The target is the cyclophilin-type domain of peptidyl-prolyl cis-trans isomerase 9 from Caenorhabditis elegans. Its site combines strand residues, a short helical segment and surrounding loops rich in charged side chains. The binder is a helical minibinder of 72 residues. All structures and changes in binding described here are computational predictions, not measurements.

Target sequence: FLDISVDENLIGRIEIRLFVEDAPKTCENFRALCTGEVGMTPNNKARLHYKQNEFHRIVKKFMIQGGDITEGDGRGGFSIYGRYFDDEKFKLKHSRPYLLSMANKGPNSNSSQFFITTAAAPHCNGKHVVFGEVVKGQNVVDYIDNLAVDDKSKPLAKVLISNCGE

Starting binder sequence: NEAIEELEALLEEMEEIEDFEEFERAFKEARSIARRIEALGEKDEEIFYAYLELMMALLNLLDEKERRDRAQ

In silico complex, binder last:
Amino acid sequence: FLDISVDENLIGRIEIRLFVEDAPKTCENFRALCTGEVGMTPNNKARLHYKQNEFHRIVKKFMIQGGDITEGDGRGGFSIYGRYFDDEKFKLKHSRPYLLSMANKGPNSNSSQFFITTAAAPHCNGKHVVFGEVVKGQNVVDYIDNLAVDDKSKPLAKVLISNCGE
Amino acid sequence: NEAIEELEALLEEMEEIEDFEEFERAFKEARSIARRIEALGEKDEEIFYAYLELMMALLNLLDEKERRDRAQ
């Protein structure tokens, strides 16, 4: 689960089902980053934990993106397996809102950044690994998607994962 | 569509811009073109998905350029 605060006001909880049969390695990375159980990155500069991380990019009618645990702004990220890990499987399509998928910077560059769709996103198929879905808290996702953003698609308000876990 | 072609051409140009201030000026122009494409996509699903692809490319390029700028 992810508990979401906007400008220090608790908005609600997003509850997620992970598709472990389809993408077990990708799901384990997300699960472990929710619990924080692995600890720190190898250089001890960042926690392998989504807690206090931000949703830093919102593109309306597409998705909300966060999970940059090292930089907080889209430039970084780190997985429990190392800086990057391979695209596990592209079987599932971005066919509807409220799916979880991995953000990346090209083939086999998954780290910790993820997005939640707010509409079908077929342009991501075959490029981003879908690994889960929102089962409760779709209203929280929609609330975030409707927040005001700047010209770089960064929300004007601070959208924080104030708590997370399994 | 002419706006889509215009943004695609500008994105190719922007990949080669090394000066971050010059890049930021080009980004503002690219964002303006993207707003026009978004407006056209309100009634045309194919244009809307083209807008999303171009916005994703633009934002990813911004991330890369900001990372390089901070590394200096």
């Amino acid at each position: 689960f992810l508990d979401i605060s906007v400008d220090e006001n608790l908005i609600g909880r997003i509850e997620i089902r992970l598709f472990v049969e389809d993408a077990p390695k990708t799901c384990e990375n997300f699960r472990a980053l929710c619990t924080g159980e692995v600890g720190m990155t190898p250089n001890n500069k960042a926690r392998l934990h989504y807690k206090q991380n931000e949703f830093h990019r919102i593109v309306k009618k597409f998705m909300i993106q966060g999970g940059d645990i090292t930089e907080g702004d889209g430039r970084g990220g780190f997985s429990i397996y190392g800086r990057y890990f391979d695209d596990e499987k592209f079987k599932l399509k971005h066919s509807r809102p409220y799916l979880l998928s991995m953000a990346n910077k090209g083939p086999n560059s998954n780290s910790s950044q993820f997005f939640i769709t707010t509409a079908a996103a077929p342009h991501c198929n075959g490029k981003h690994v879908v690994f889960g879905e929102v089962v409760k808290g779709q209203n929280v996702v929609d609330y975030i998607d409707n927040l005001a953003v700047d010209d770089k698609s960064k929300p004007l308000a601070k959208v924080l994962i104030s708590n997370c876990g399994e | 569509n002419e706006a889509i072609e215009e943004l695609e051409a500008l994105l190719e140009e922007m990949e080669e811009i090394e000066d971050f201030e010059e890049f930021e000026r080009a980004f503002k122009e690219a964002r303006s073109i993207a707003r026009r494409i978004e407006a056209l996509g309100e009634k045309d699903e194919e244009i809307f998905y083209a807008y999303l692809e171009l916005m994703m490319a633009l934002l990813n390029l911004l991330d890369e350029k900001e990372r390089r700028d901070r590394a200096q």

Initially, binder helix 3 lies across target R57, K61, F62, P122 and H123, while helix 2 meets target D151 and K152. Each candidate carries substitutions made in the incumbent, the best binder so far, and is compared with it.

Candidate 1 combines Y49W, L52N and L62W and gives a predicted loss. In the incumbent, these helix 3 residues rest against target P122, the F62/H123 pair and K152, respectively. The candidate cannot be placed reliably on the target, so its contacts cannot identify the cause, and it is discarded.

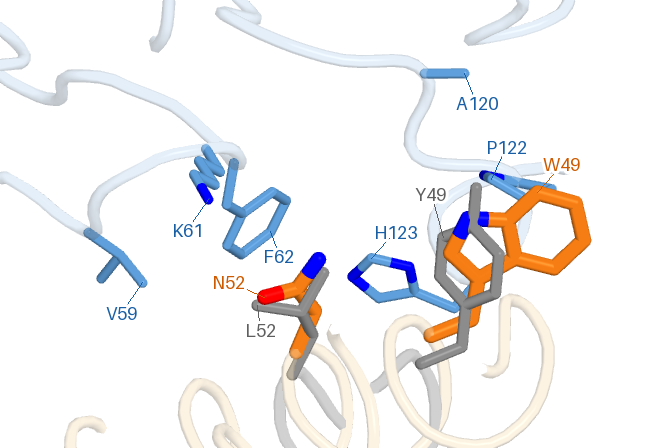
Binder L52N and Y49W near target K61, F62, P122 and H123, with old side chains gray, new ones orange and target residues blue. Throughout, dashed lines are the polar contacts of just the one model drawn; only those that persist from model to model count as bonds in the text.

Candidate 2, with F48Q and Y49K, leaves predicted binding about level and is not kept. The binder's aromatic rings lie against target K61 and P122, which their polar replacements only graze. Binder M56 gains contact with target H123, while L59 and R70 lose polar links to target R57 and D73. Neither ring appears essential in this background.

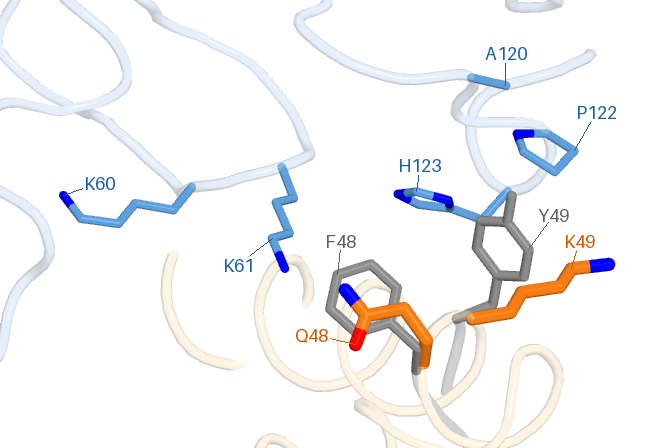
Binder F48Q and Y49K beside target K61, A120 and P122.

For candidate 3, E53Q and L62Y bring a predicted loss, and the starting design stays. Binder E53 originally touches target H123, and L62 touches target K152. Removing the charge or enlarging the leucine could be responsible, but there is no dependable model of the new complex to distinguish them.

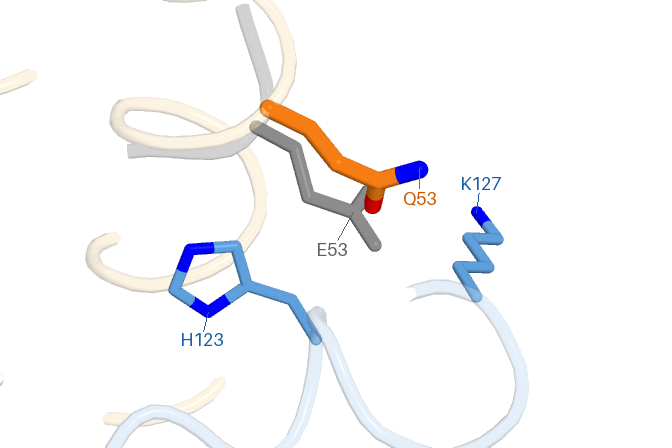
Binder E53Q with target H123 and K127.

Candidate 4 introduces A57M and R70A, with no appreciable predicted change, and is set aside. Binder position 57 makes no lasting target contact with either side chain. Alanine at 70 gives up a salt bridge to target D73 but also removes a positive charge near target R75, effects that may cancel.

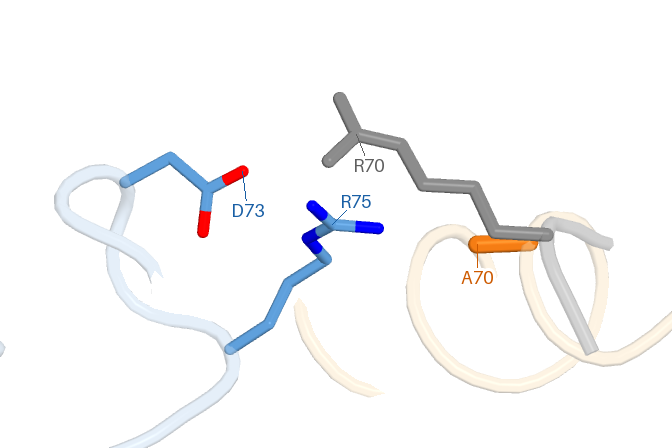
Binder R70A with target D73 and R75.

Candidate 5 pairs F48H with L52Q and produces a large predicted gain. On helix 3, binder H48 preserves the contact with target K61 and adds a hydrogen bond to its backbone. Binder Q52 still sits against target F62 and H123, as leucine did, but also reaches A121 and hydrogen-bonds to H123 and the backbones of K61 and A120. Nearby, binder Y49 and Y51 pick up contacts with target A120 and V59.

The likely advantage is that polar groups on the target find partners without any sacrifice of packing, although the shares of the two substitutions cannot be separated. Both are carried forward in the new incumbent.

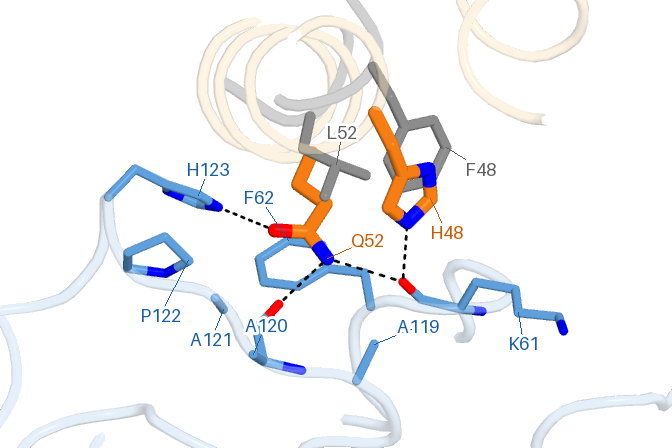
Binder F48H and L52Q among target K61, F62, A120, A121 and H123.

Candidate 6 carries Q52K, R67A and R70A, and a predicted loss rules it out. Binder K52 retains packing on target F62 and H123 and the bond to the A120 backbone, but loses the hydrogen bonds to K61 and H123. Lysine can only donate hydrogen bonds, whereas glutamine also accepts them, which may explain the poorer fit. Binder H48 also stops packing against target K61, and the alanines remove positive charges near target R75.

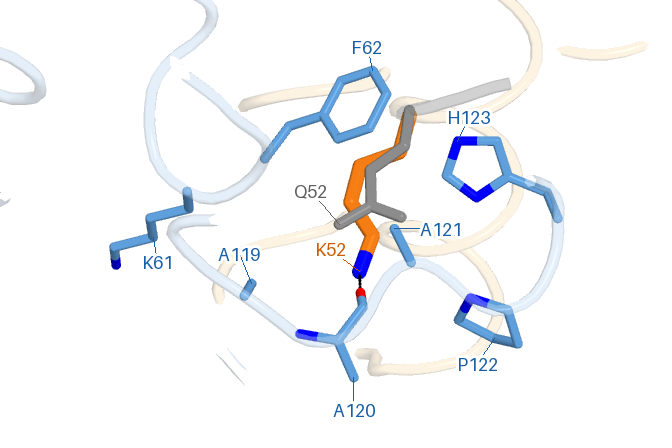
Binder Q52K with target K61, F62, A120 and H123.

In candidate 7, Y49T, Q52K and R70A also yield a predicted loss and are dropped. Lysine forfeits the same hydrogen bonds, and the short binder T49 only brushes target P122 and H123, whereas tyrosine lay against A120 and P122. Since R70A is tolerated in candidate 4, Q52K is the likelier shared cause, though it is never tested alone.

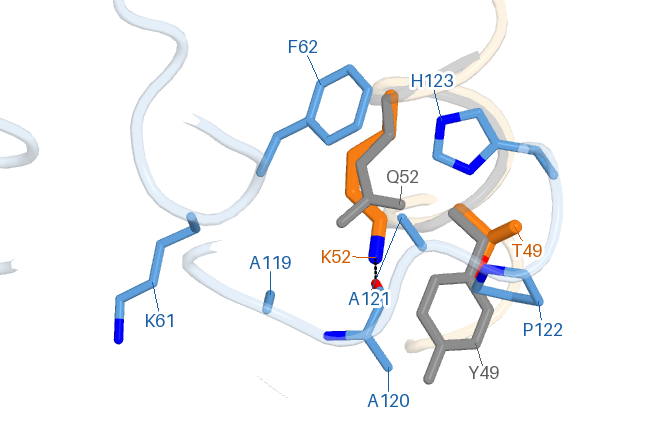
Binder Q52K and Y49T near target K61, A120, P122 and H123.

Candidate 8 alters helix 2 through F27E and R31V; the result is a predicted loss, so the incumbent stands. Binder E27 forms a salt bridge with target K152 in place of aromatic packing on D151 and K152, while binder E66 loses its own bridge to that lysine. Binder V31 still touches target D151 but cannot reproduce arginine's hydrogen bond to its backbone. The new charge pair may simply displace an existing one.

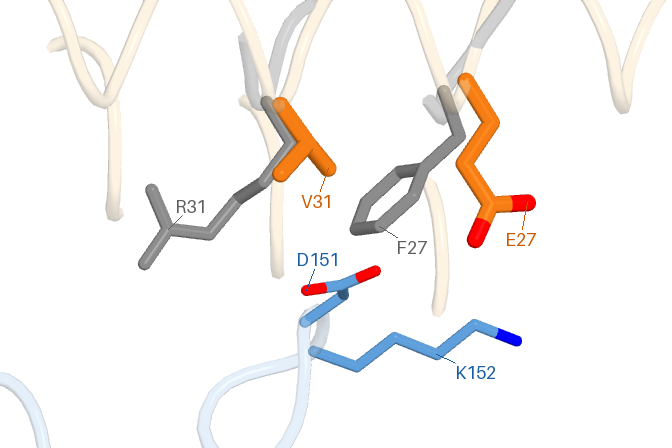
Binder F27E and R31V facing target D151 and K152.

E53Q and D63Y make up candidate 9, which shows a predicted loss and is not retained. Binder Q53 keeps the contact with target H123. Binder Y63 exchanges aspartate's salt bridge with target R57 for packing and backbone hydrogen bonds at target G74 and R75. The bridge is plausibly worth more than those contacts, but E53Q, also present in candidate 3, may contribute.

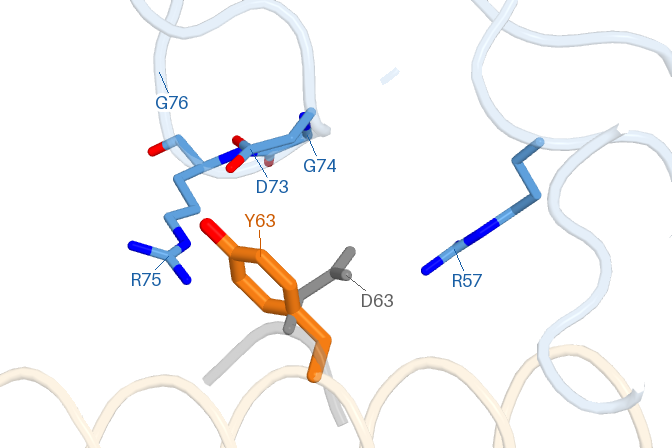
Binder D63Y with target R57, G74 and R75.

Candidate 10, bearing I47V and Y49I, is predicted to be neutral, and the incumbent remains. Binder position 47 has no persistent target contact before or after. Binder I49 maintains contact with target P122 but not A120, suggesting that a smaller hydrophobic side chain suffices.

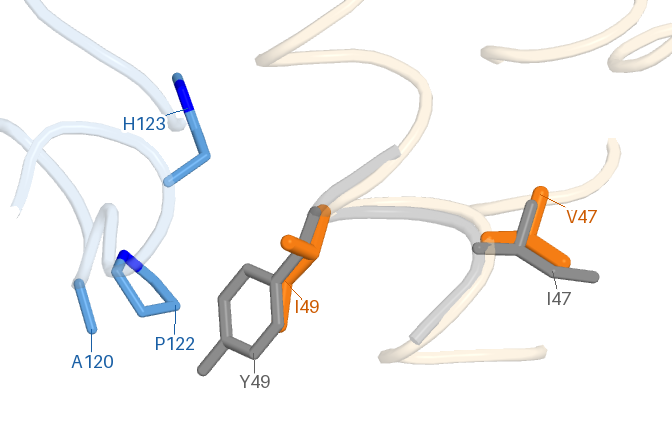
Binder I47V and Y49I, shown with target A120, P122 and H123.

With A39K and R67S, candidate 11 makes essentially no difference to predicted binding and is not adopted. Binder position 39, on helix 2, does not engage the target in either form. Serine at 67 removes a positive charge near target K105 but loses most of the contact with target R75, possibly an even trade.

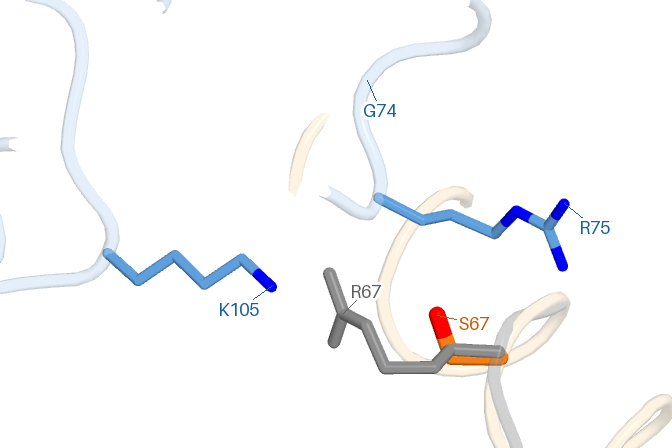
Binder R67S near target G74, R75 and K105.

Candidate 12 combines K43T, R67S and D69H for a slight predicted gain and becomes the incumbent. Here binder S67 stays against target R75 while shedding the charge near K105. Binder positions 43 and 69 form no stable target contacts in either version. Reduced repulsion may help, but R67S is also in the neutral candidate 11, so the source of the gain is uncertain.

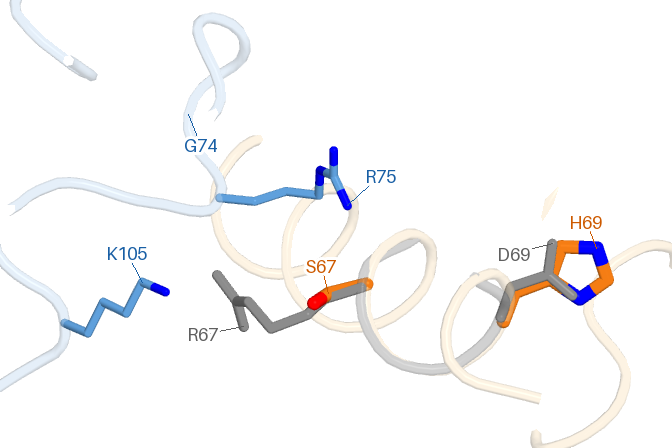
Binder R67S and D69H, shown with target G74, R75 and K105.

Candidate 13 adds N1G and L40E, giving a predicted gain, and both are carried forward. Binder position 1 is at the N terminus and position 40 is in helix 2. Neither holds a target contact before or after substitution, so the interface does not explain this result.

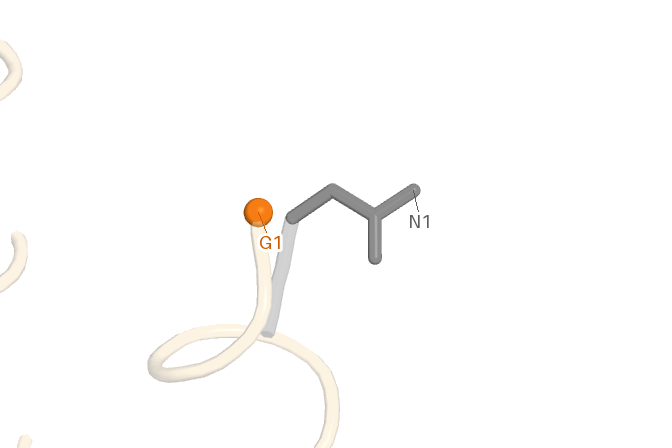
Binder N1G, with no target residue near enough to be drawn.

D44N and Y49I, in candidate 14, leave predicted binding much as it was, and neither is kept. Binder loop position 44 remains without a regular target partner. Binder I49 again retains target P122 and releases A120, while binder D63 acquires a contact with target G74.

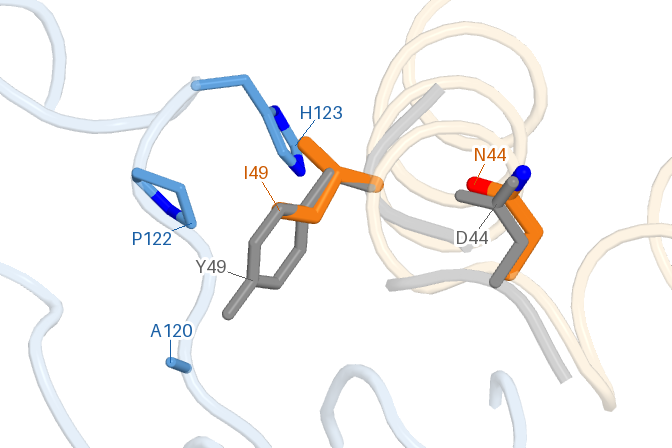
Binder D44N and Y49I, shown with target A120, P122 and H123.

Candidate 15 contains E8R, E24Q and Y49I and shows neither a predicted gain nor a loss, leaving the incumbent in place. Binder position 8 lies outside the interface, position 24 loses a marginal contact with target K152, and I49 behaves as before. A new hydrogen bond from binder N60 to target R57 may offset a lost salt bridge from binder R35 to target D151.

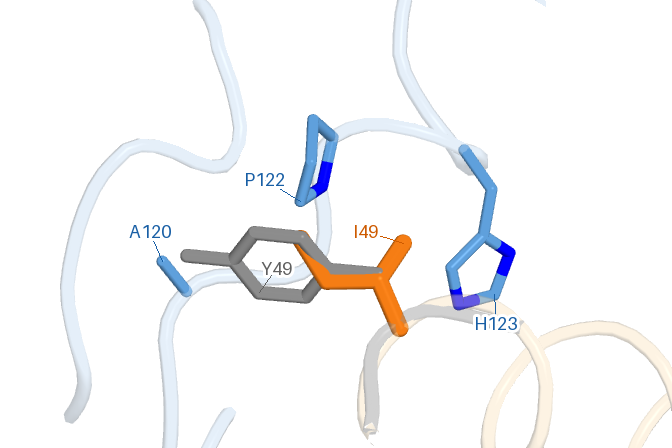
Binder Y49I beside target A120, P122 and H123.

The best design overall is candidate 13, which carries N1G, L40E, K43T, F48H, L52Q, R67S and D69H. It shows a large predicted gain over the start, and its interface is modelled with confidence.

Final binder sequence: GEAIEELEALLEEMEEIEDFEEFERAFKEARSIARRIEAEGETDEEIHYAYQELMMALLNLLDEKESRHRAQ

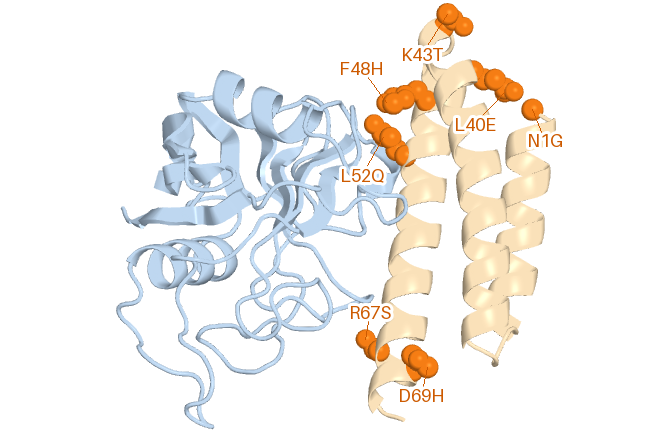
The whole final complex, with the target pale blue, the binder pale orange and side chains that differ from the start as orange spheres.

Against this target, the predictions favor a helix whose side chains both pack and hydrogen-bond in the patch formed by target K61, F62, A120 and H123. Binder H48 and Q52 do this together. Around them, binder Y51, M55, M56, L59 and L62 supply hydrophobic contact with target V59, F62, C124, R57 and K152, and position 49 accepts tyrosine or isoleucine against target P122. Acidic binder D63 and E66 pair with target R57 and K152, while aromatic F27 and basic R31 and R35 on the binder hold the target's D151/K152 loop. Arginine seems dispensable at binder positions 67 and 70, near the positively charged target R75.

With the caution that substitutions are always tested in groups, the predictions argue against lysine or asparagine at binder position 52, bulky aromatics at 62, glutamine at 53, and replacing F27 and R31. They also disfavor giving up the binder's D63 salt bridge, even when new contacts take its place.